Researcher: The target is the bifunctional inhibitor/plant lipid transfer protein/seed storage helical domain-containing protein from Vanilla planifolia.

Target sequence: MANQRSVEILCVMLVLSLHSNSPPLASAFNCAGMALWLKGCVPYVFGMTPTPSLDCCKGVIGWRNGATSVHERRKGCLCLKALLLAPGIDLHHVAALPAMCHCNIGFPIANSTRCST

Starting minibinder: MTLEEEIRENREALAAARRERRRTRRAIREIENSPDANSPAGRRELEELRHLYAMLERVVEFYEEILEELEEEAAQ

Predicted complex (target, then binder):
Amino acid sequence: MANQRSVEILCVMLVLSLHSNSPPLASAFNCAGMALWLKGCVPYVFGMTPTPSLDCCKGVIGWRNGATSVHERRKGCLCLKALLLAPGIDLHHVAALPAMCHCNIGFPIANSTRCST
Amino acid sequence: MTLEEEIRENREALAAARRERRRTRRAIREIENSPDANSPAGRRELEELRHLYAMLERVVEFYEEILEELEEEAAQ
Repeated sequence: MANQRSVEILCVMLVLSLHSNSPPLASAFNCAGMALWLKGCVPYVFGMTPTPSLDCCKGVIGWRNGATSVHERRKGCLCLKALLLAPGIDLHHVAALPAMCHCNIGFPIANSTRCST
Repeated sequence: MTLEEEIRENREALAAARRERRRTRRAIREIENSPDANSPAGRRELEELRHLYAMLERVVEFYEEILEELEEEAAQ
């Protein structure tokens, strides 16, 4: 016979399971996650569109806000430089991206950018 | 952060990048195998996914190179 205690135990276990698994994305800042945040930017940075979409700019802002430590900002900078090596990237569009999205990221997006400082 | 922690963190990131690359490859194949592959919307979506795939290849290579260096350091 199912009773009140069995329902309460199931609810607690569901909450604990959800809580235990809740922040894998929040705790895992990395280049793959950054690429997904910037997925909306693909048409713009590859020259398919003349301006970045709203989704693109939300991703840029989300990345800037999520990179809260010097270590995370350095990792993000190195990741951006690696992404610039993808064939077909429009370097002029990429360089304009922070200004187009009104989002100061603190360094220019270019192959020459030094990420160690 | 210890060298061992740095290796583990980068291995996890590499696994995530490879997983996302596989998901993107599957999405590409699903469109290629559909009637939509020849439509203007399908061709645009394929172009976007192929560019995303190329970006994820750079992410995978980025972590592979970092891990090679870290694992050589750990073996010394």

Modeller: All structures and binding effects here come from computation, not measurement.

Researcher: What happens on changing the binder's tyrosine 63 to phenylalanine? It lies against target Cys31 and hydrogen-bonds to its backbone.

Modeller: That is predicted to weaken binding greatly, and no reliable bound arrangement emerges. Only the hydroxyl is removed, so its hydrogen bond probably helps anchor the binder.

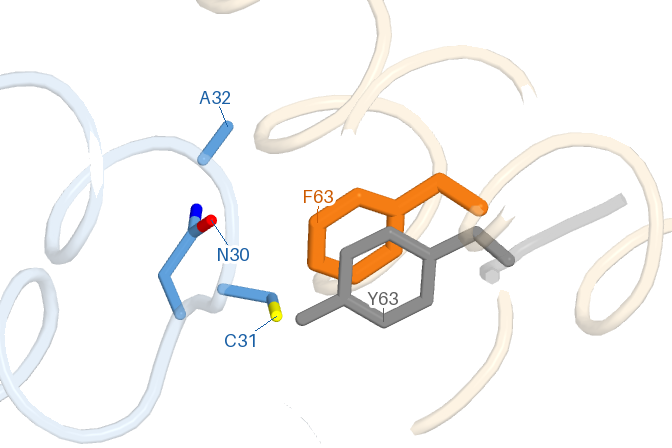
Tyrosine 63 to phenylalanine near target Asn30, Cys31 and Ala32, with the old side chain gray, the new one orange and target residues blue. These views use one predicted model apiece and draw its polar contacts as dashes; the discussion ignores those that don't recur across predictions.

Researcher: And tyrosine 63 to histidine, with alanine 16 to arginine? Ala16 only grazes target Ala32.

Modeller: The pair is expected to enhance affinity and becomes the parent. His63 touches target Asn30 and Cys31 and hydrogen-bonds to the backbone of Cys31 and Ala32, while Arg16 makes only glancing contacts. A polar ring plausibly suits this exposed backbone, though neither mutation is isolated.

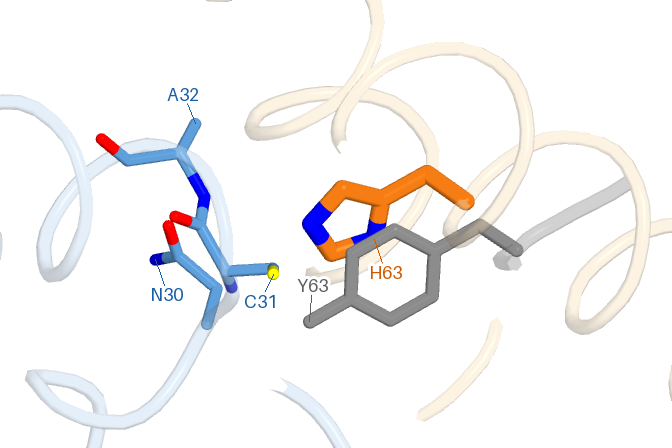
Tyrosine 63 to histidine beside target Asn30, Cys31 and Ala32.

Researcher: What about glutamate 47 to phenylalanine and alanine 54 to valine? Glu47 touches target Met48; Ala54 skims Ala86 and Pro87.

Modeller: Predicted binding hardly changes, so the parent stays. Phe47 meets target Val42, Pro43 and Met48, and Val54 meets Pro87. The binder also shifts, and gains and losses elsewhere may cancel.

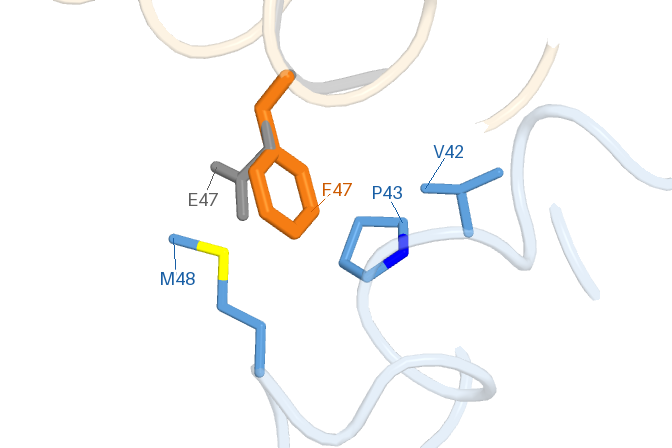
Glutamate 47 to phenylalanine near target Val42, Pro43 and Met48, with the old binder overlaid on the new pose.

Researcher: The binder's Leu52 rests against target Lys39. What does leucine 52 to phenylalanine do?

Modeller: It is predicted to strengthen binding and is carried forward. Phe52 keeps Lys39 and reaches target Val42. The larger ring probably covers more nonpolar surface, which includes the hydrocarbon stem of the lysine.

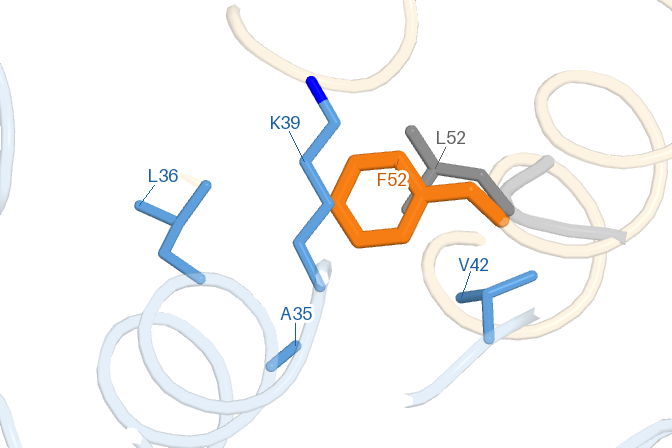
Leucine 52 to phenylalanine among target Ala35, Leu36, Lys39 and Val42.

Researcher: Suppose we change histidine 51 to phenylalanine and valine 59 to isoleucine. His51 contacts target Phe46, and Val59 contacts Cys31 and Ala32.

Modeller: Together they are expected to hurt, and both are dropped. Phe51 adds target Met48, and Ile59 adds Ala35 and Leu83. Those extra contacts don't explain the loss, though crowding is possible.

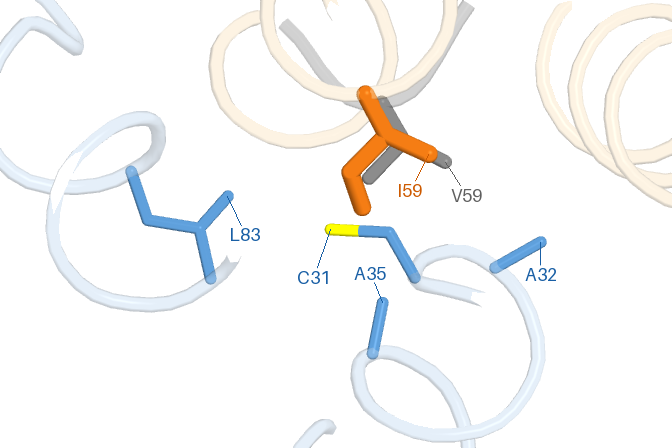
Valine 59 to isoleucine near target Cys31, Ala32, Ala35 and Leu83.

Researcher: How about phenylalanine 52 to tryptophan with methionine 55 to leucine? Phe52 covers target Lys39 and Val42, while Met55 touches Phe46 and Leu83.

Modeller: This mutant is expected to help and takes over as parent. Trp52 spreads across Ala35, Leu36, Lys39 and Val42 on the target helix, and Leu55 keeps methionine's partners. The broader ring is a plausible cause, but the less flexible leucine may contribute.

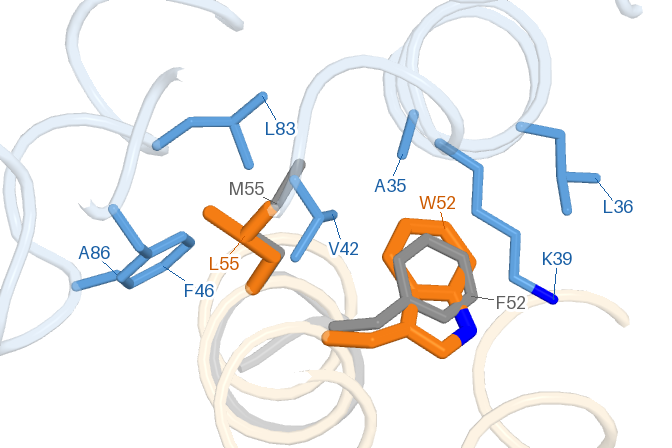
Phenylalanine 52 to tryptophan and methionine 55 to leucine, with target Ala35, Leu36, Lys39, Val42, Phe46 and Leu83.

Researcher: Then arginine 58 to isoleucine and glutamate 68 to alanine? Arg58 lies along target Leu83, Leu85 and Ala86; Glu68 has no lasting contact.

Modeller: Affinity is expected to stay about level, so neither is kept. Ile58 holds the same partners and adds target Ala82, while Ala68 stays out of contact. Arginine probably serves here through its nonpolar stem, which isoleucine can replace.

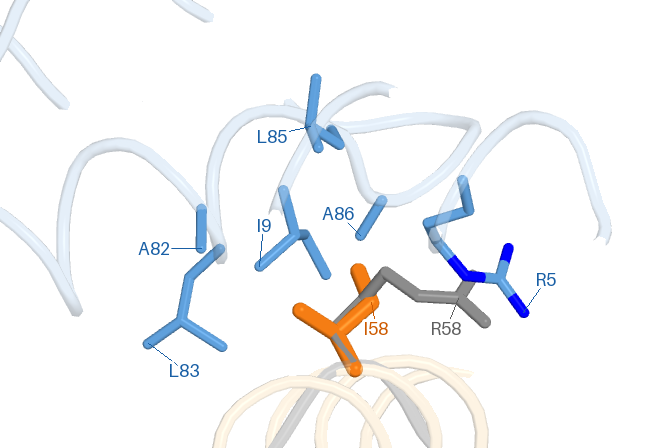
Arginine 58 to isoleucine near target Ala82, Leu83, Leu85 and Ala86, with the old binder overlaid on the new pose.

Researcher: What if valine 59 to isoleucine comes with glutamate 47 to arginine? The old residues touch target Cys31 and Ala32, and Met48, respectively.

Modeller: The combination is predicted to weaken binding and is set aside. Arg47 keeps Met48, and Ile59 again reaches target Ala35 and Leu83. Since both isoleucine mutants lose ground, valine may fit this space better, although isoleucine never appears alone.

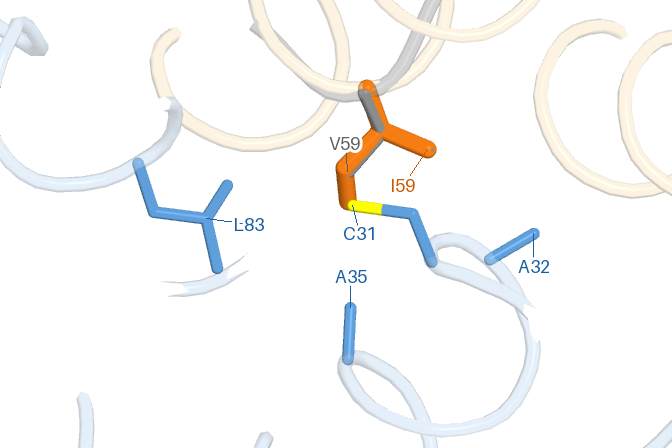
Valine 59 to isoleucine amid target Cys31, Ala32, Ala35 and Leu83.

Researcher: Take histidine 51 to leucine and leucine 55 to phenylalanine. His51 now touches target Phe46 and Met48, and Leu55 touches Phe46 and Leu83.

Modeller: These are expected to reduce affinity, leaving the parent in place. Leu51 keeps the same neighbours, while Phe55 adds target Val42, Val45, Ala86 and Ile89. The ring may be too bulky, or His51 may matter, since its earlier replacement also accompanied a loss.

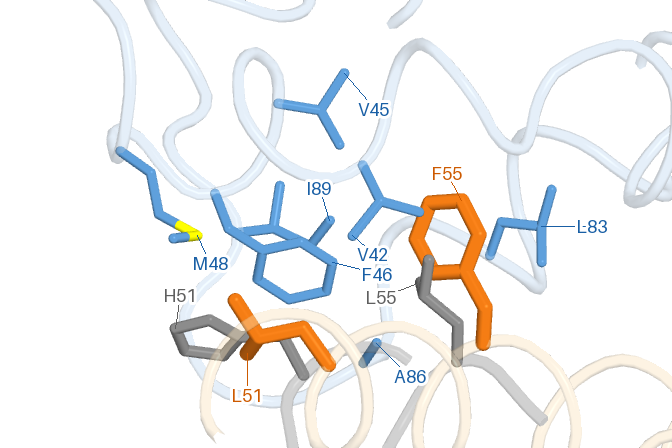
Leucine 55 to phenylalanine and histidine 51 to leucine, with target Val42, Val45, Phe46, Met48, Leu83, Ala86 and Ile89.

Researcher: And alanine 13 to glutamate with glutamate 48 to alanine? Ala13 sits against target Asn30, and Glu48 against Pro43 and Met48.

Modeller: The pair is expected to hurt and isn't kept. Glu13 adds target Ala32 and a hydrogen bond to the Gly33 backbone, but Ala48 loses Pro43. Either the lost packing or a charge pressed close to the target could be responsible.

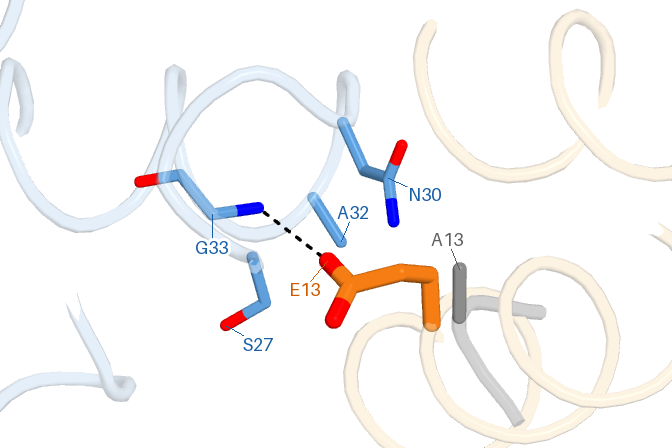
Alanine 13 to glutamate near target Asn30, Ala32 and Gly33.

Researcher: What about arginine 16 to glycine and glutamate 47 to alanine? In this parent, Arg16 touches target Leu36 and Glu47 touches Met48.

Modeller: Little change in binding is predicted, and the parent stands. Ala47 still meets Met48, while Gly16 and the binder's Glu20 both lose Leu36. These contacts seem dispensable, which suggests that His63 drove the earlier gain it shared with Arg16.

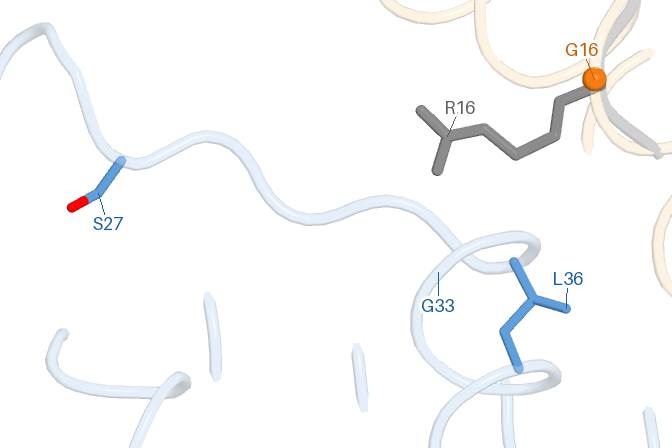
Arginine 16 to glycine near target Ser27, Gly33 and Leu36.

Researcher: Consider glutamate 9 to asparagine and alanine 13 to glycine. Glu9 has no steady partner, and Ala13 contacts target Asn30.

Modeller: This is predicted to strengthen binding and becomes the parent. Asn9 hydrogen-bonds to target Asn30 and the backbone of Phe29, while Gly13 only brushes Asn30 and Ala32. The binder's His63 gives up its bond to Cys31. Removing the methyl at 13 may let the asparagine's amide approach the target loop.

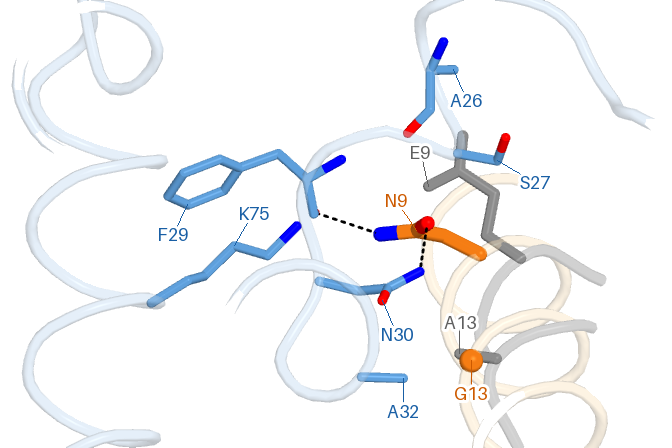
Glutamate 9 to asparagine and alanine 13 to glycine, with target Phe29, Asn30 and Ala32.

Researcher: How do alanine 17 to leucine and glutamate 48 to asparagine fare? Ala17 grazes target Ala32; Glu48 rests on Pro43 and Met48.

Modeller: They are expected to reduce affinity sharply and are discarded. Leu17 presses against Ala32, which the binder's Val59 loses, and Asn48 scarcely reaches its neighbours. Leucine may wedge the surfaces apart, and shortening residue 48 may again cost useful packing.

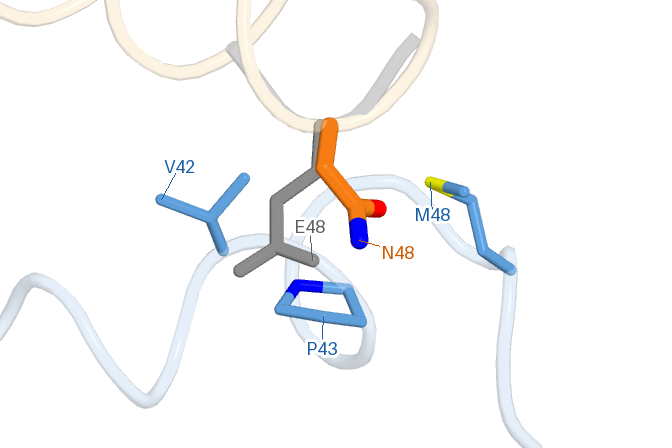
Glutamate 48 to asparagine near target Val42, Pro43 and Met48.

Researcher: And methionine 1 to tyrosine with alanine 17 to lysine? The old residues lightly touch target His71 and Ala32, respectively.

Modeller: Binding is predicted to weaken severely, with no dependable placement of the binder, so the parent remains. There are no new contacts to interpret, but both mutants that enlarge residue 17 fare badly, hinting at limited room.

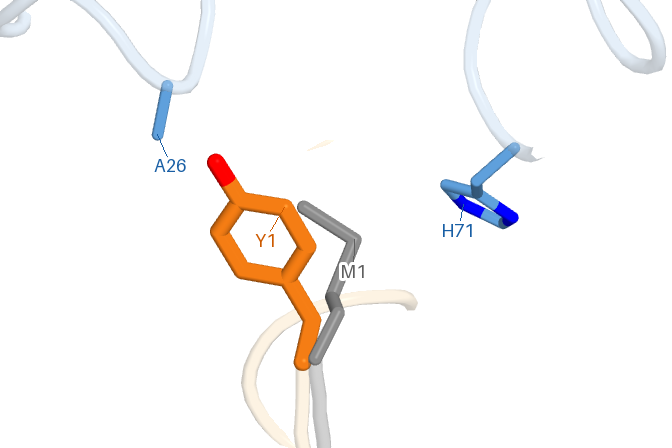
Methionine 1 to tyrosine near target Ala26 and His71, with the mutant overlaid on the parent's pose.

Researcher: What about glycine 13 to asparagine and histidine 63 to threonine? Gly13 skims target Asn30 and Ala32. His63 touches Asn30 and Cys31 and bonds to the Ala32 backbone.

Modeller: That is expected to hurt a great deal and isn't adopted. Asn13 hydrogen-bonds to Asn30, but the binder's Asn9 loses its bonds to the loop, and Thr63 only grazes Cys31. Threonine is probably too short, so both polar anchors suffer.

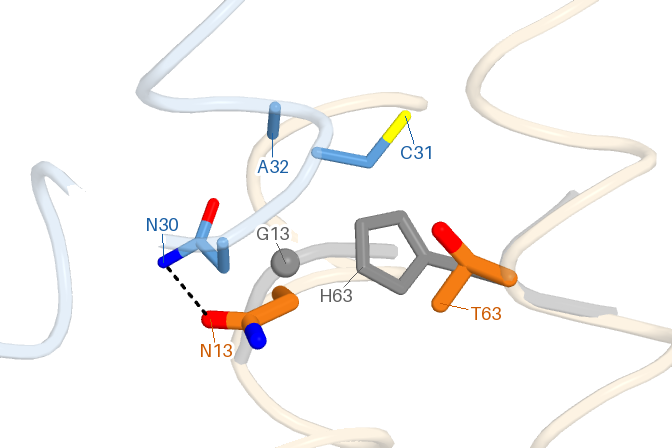
Histidine 63 to threonine and glycine 13 to asparagine beside target Asn30, Cys31 and Ala32.

Researcher: From the same His63 contacts, what does histidine 63 to glutamine do, alongside glutamate 12 to glutamine? Glu12 has no stable target contact.

Modeller: A reduction in affinity is expected, so His63 and Glu12 stay. Gln12 finds no partner. Gln63 hydrogen-bonds to the backbone of target Cys31 and Ala32 but loses Asn30. Hydrogen bonding alone may not suffice, with histidine's rigid ring also supplying packing.

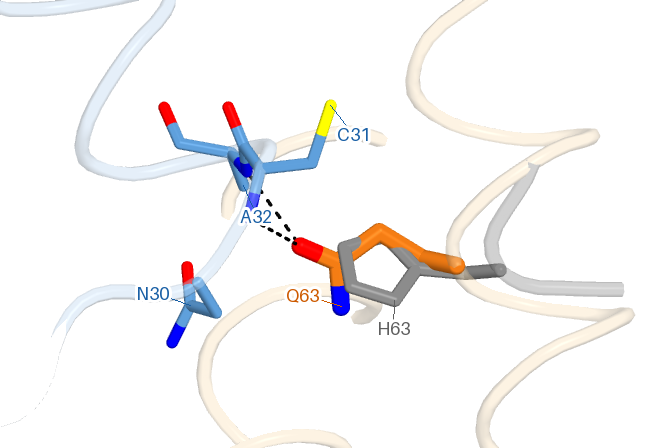
Histidine 63 to glutamine beside target Asn30, Cys31 and Ala32.

Researcher: Suppose we change glycine 13 to alanine and arginine 58 to histidine. Gly13 is just within reach of target Asn30 and Ala32, and Arg58 spans Leu83, Leu85 and Ala86.

Modeller: This mutant is predicted to weaken binding and is dropped. His58 loses Leu83. Ala13 meets Asn30, and the binder's Asn9 again loses its hydrogen bonds, although His63 regains its bond to Cys31. Even a methyl at 13 seems to obstruct Asn9.

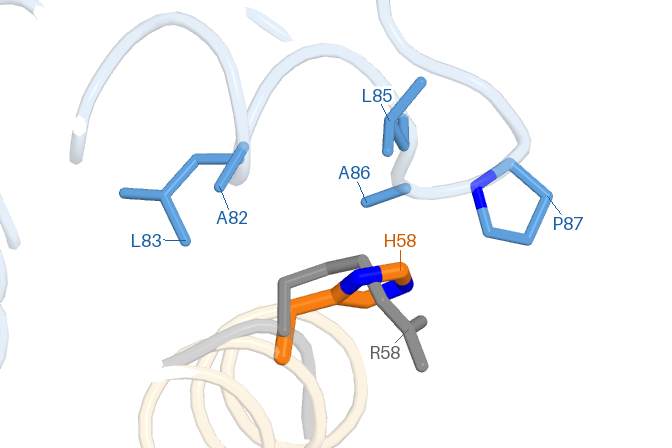
Arginine 58 to histidine near target Ala82, Leu83, Leu85 and Ala86.

Researcher: And leucine 55 to lysine? Leu55 nestles against target Phe46 and Leu83.

Modeller: It is expected to hurt greatly and is rejected, with no trustworthy complex emerging. Burying a charge among those hydrophobic residues is probably too costly.

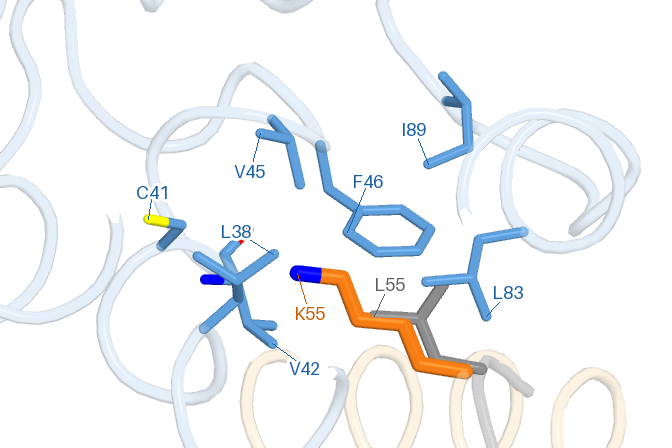
Leucine 55 to lysine near target Val42, Val45, Phe46, Leu83 and Ile89, with the mutant overlaid on the parent's pose.

Researcher: Which design comes out best overall?

Modeller: The current parent, with Asn9, Gly13, Arg16, Trp52, Leu55 and His63. It is predicted to bind far more strongly than the start, through a confidently modelled interface.

Its sequence: MTLEEEIRNNREGLARARRERRRTRRAIREIENSPDANSPAGRRELEELRHWYALLERVVEFHEEILEELEEEAAQ

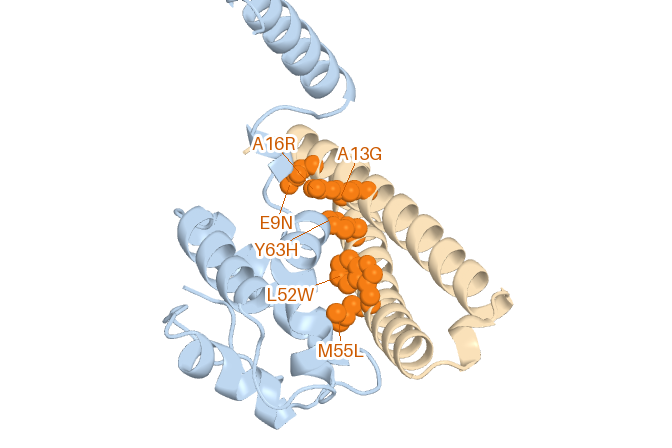
The final complex, with the target pale blue, the binder pale orange and side chains that differ from the start as orange spheres.

Researcher: So what does this target want from a binder?

Modeller: The predictions favor a fitted hydrophobic core beside polar anchors. In the core, binder position 52 suits a broad aromatic over target Ala35 to Val42, and 55 a medium nonpolar side chain against Phe46 and Leu83. Val59 sits against Cys31 and Ala32, and 58 takes arginine or isoleucine along Leu83 to Ala86. The binder's Phe62, never varied, contacts target Cys31, Leu78, Cys79 and Ala82.

For the anchors, they favor histidine at 63 bonding to the target backbone, and asparagine at 9 engaging Phe29 and Asn30, with glycine at 13 leaving room. They argue against a charge at 55 or a ring that cannot hydrogen-bond at 63. Less certainly, because the mutations came in pairs, avoid enlarging 17, 55 or 59, shortening 48, or replacing His51.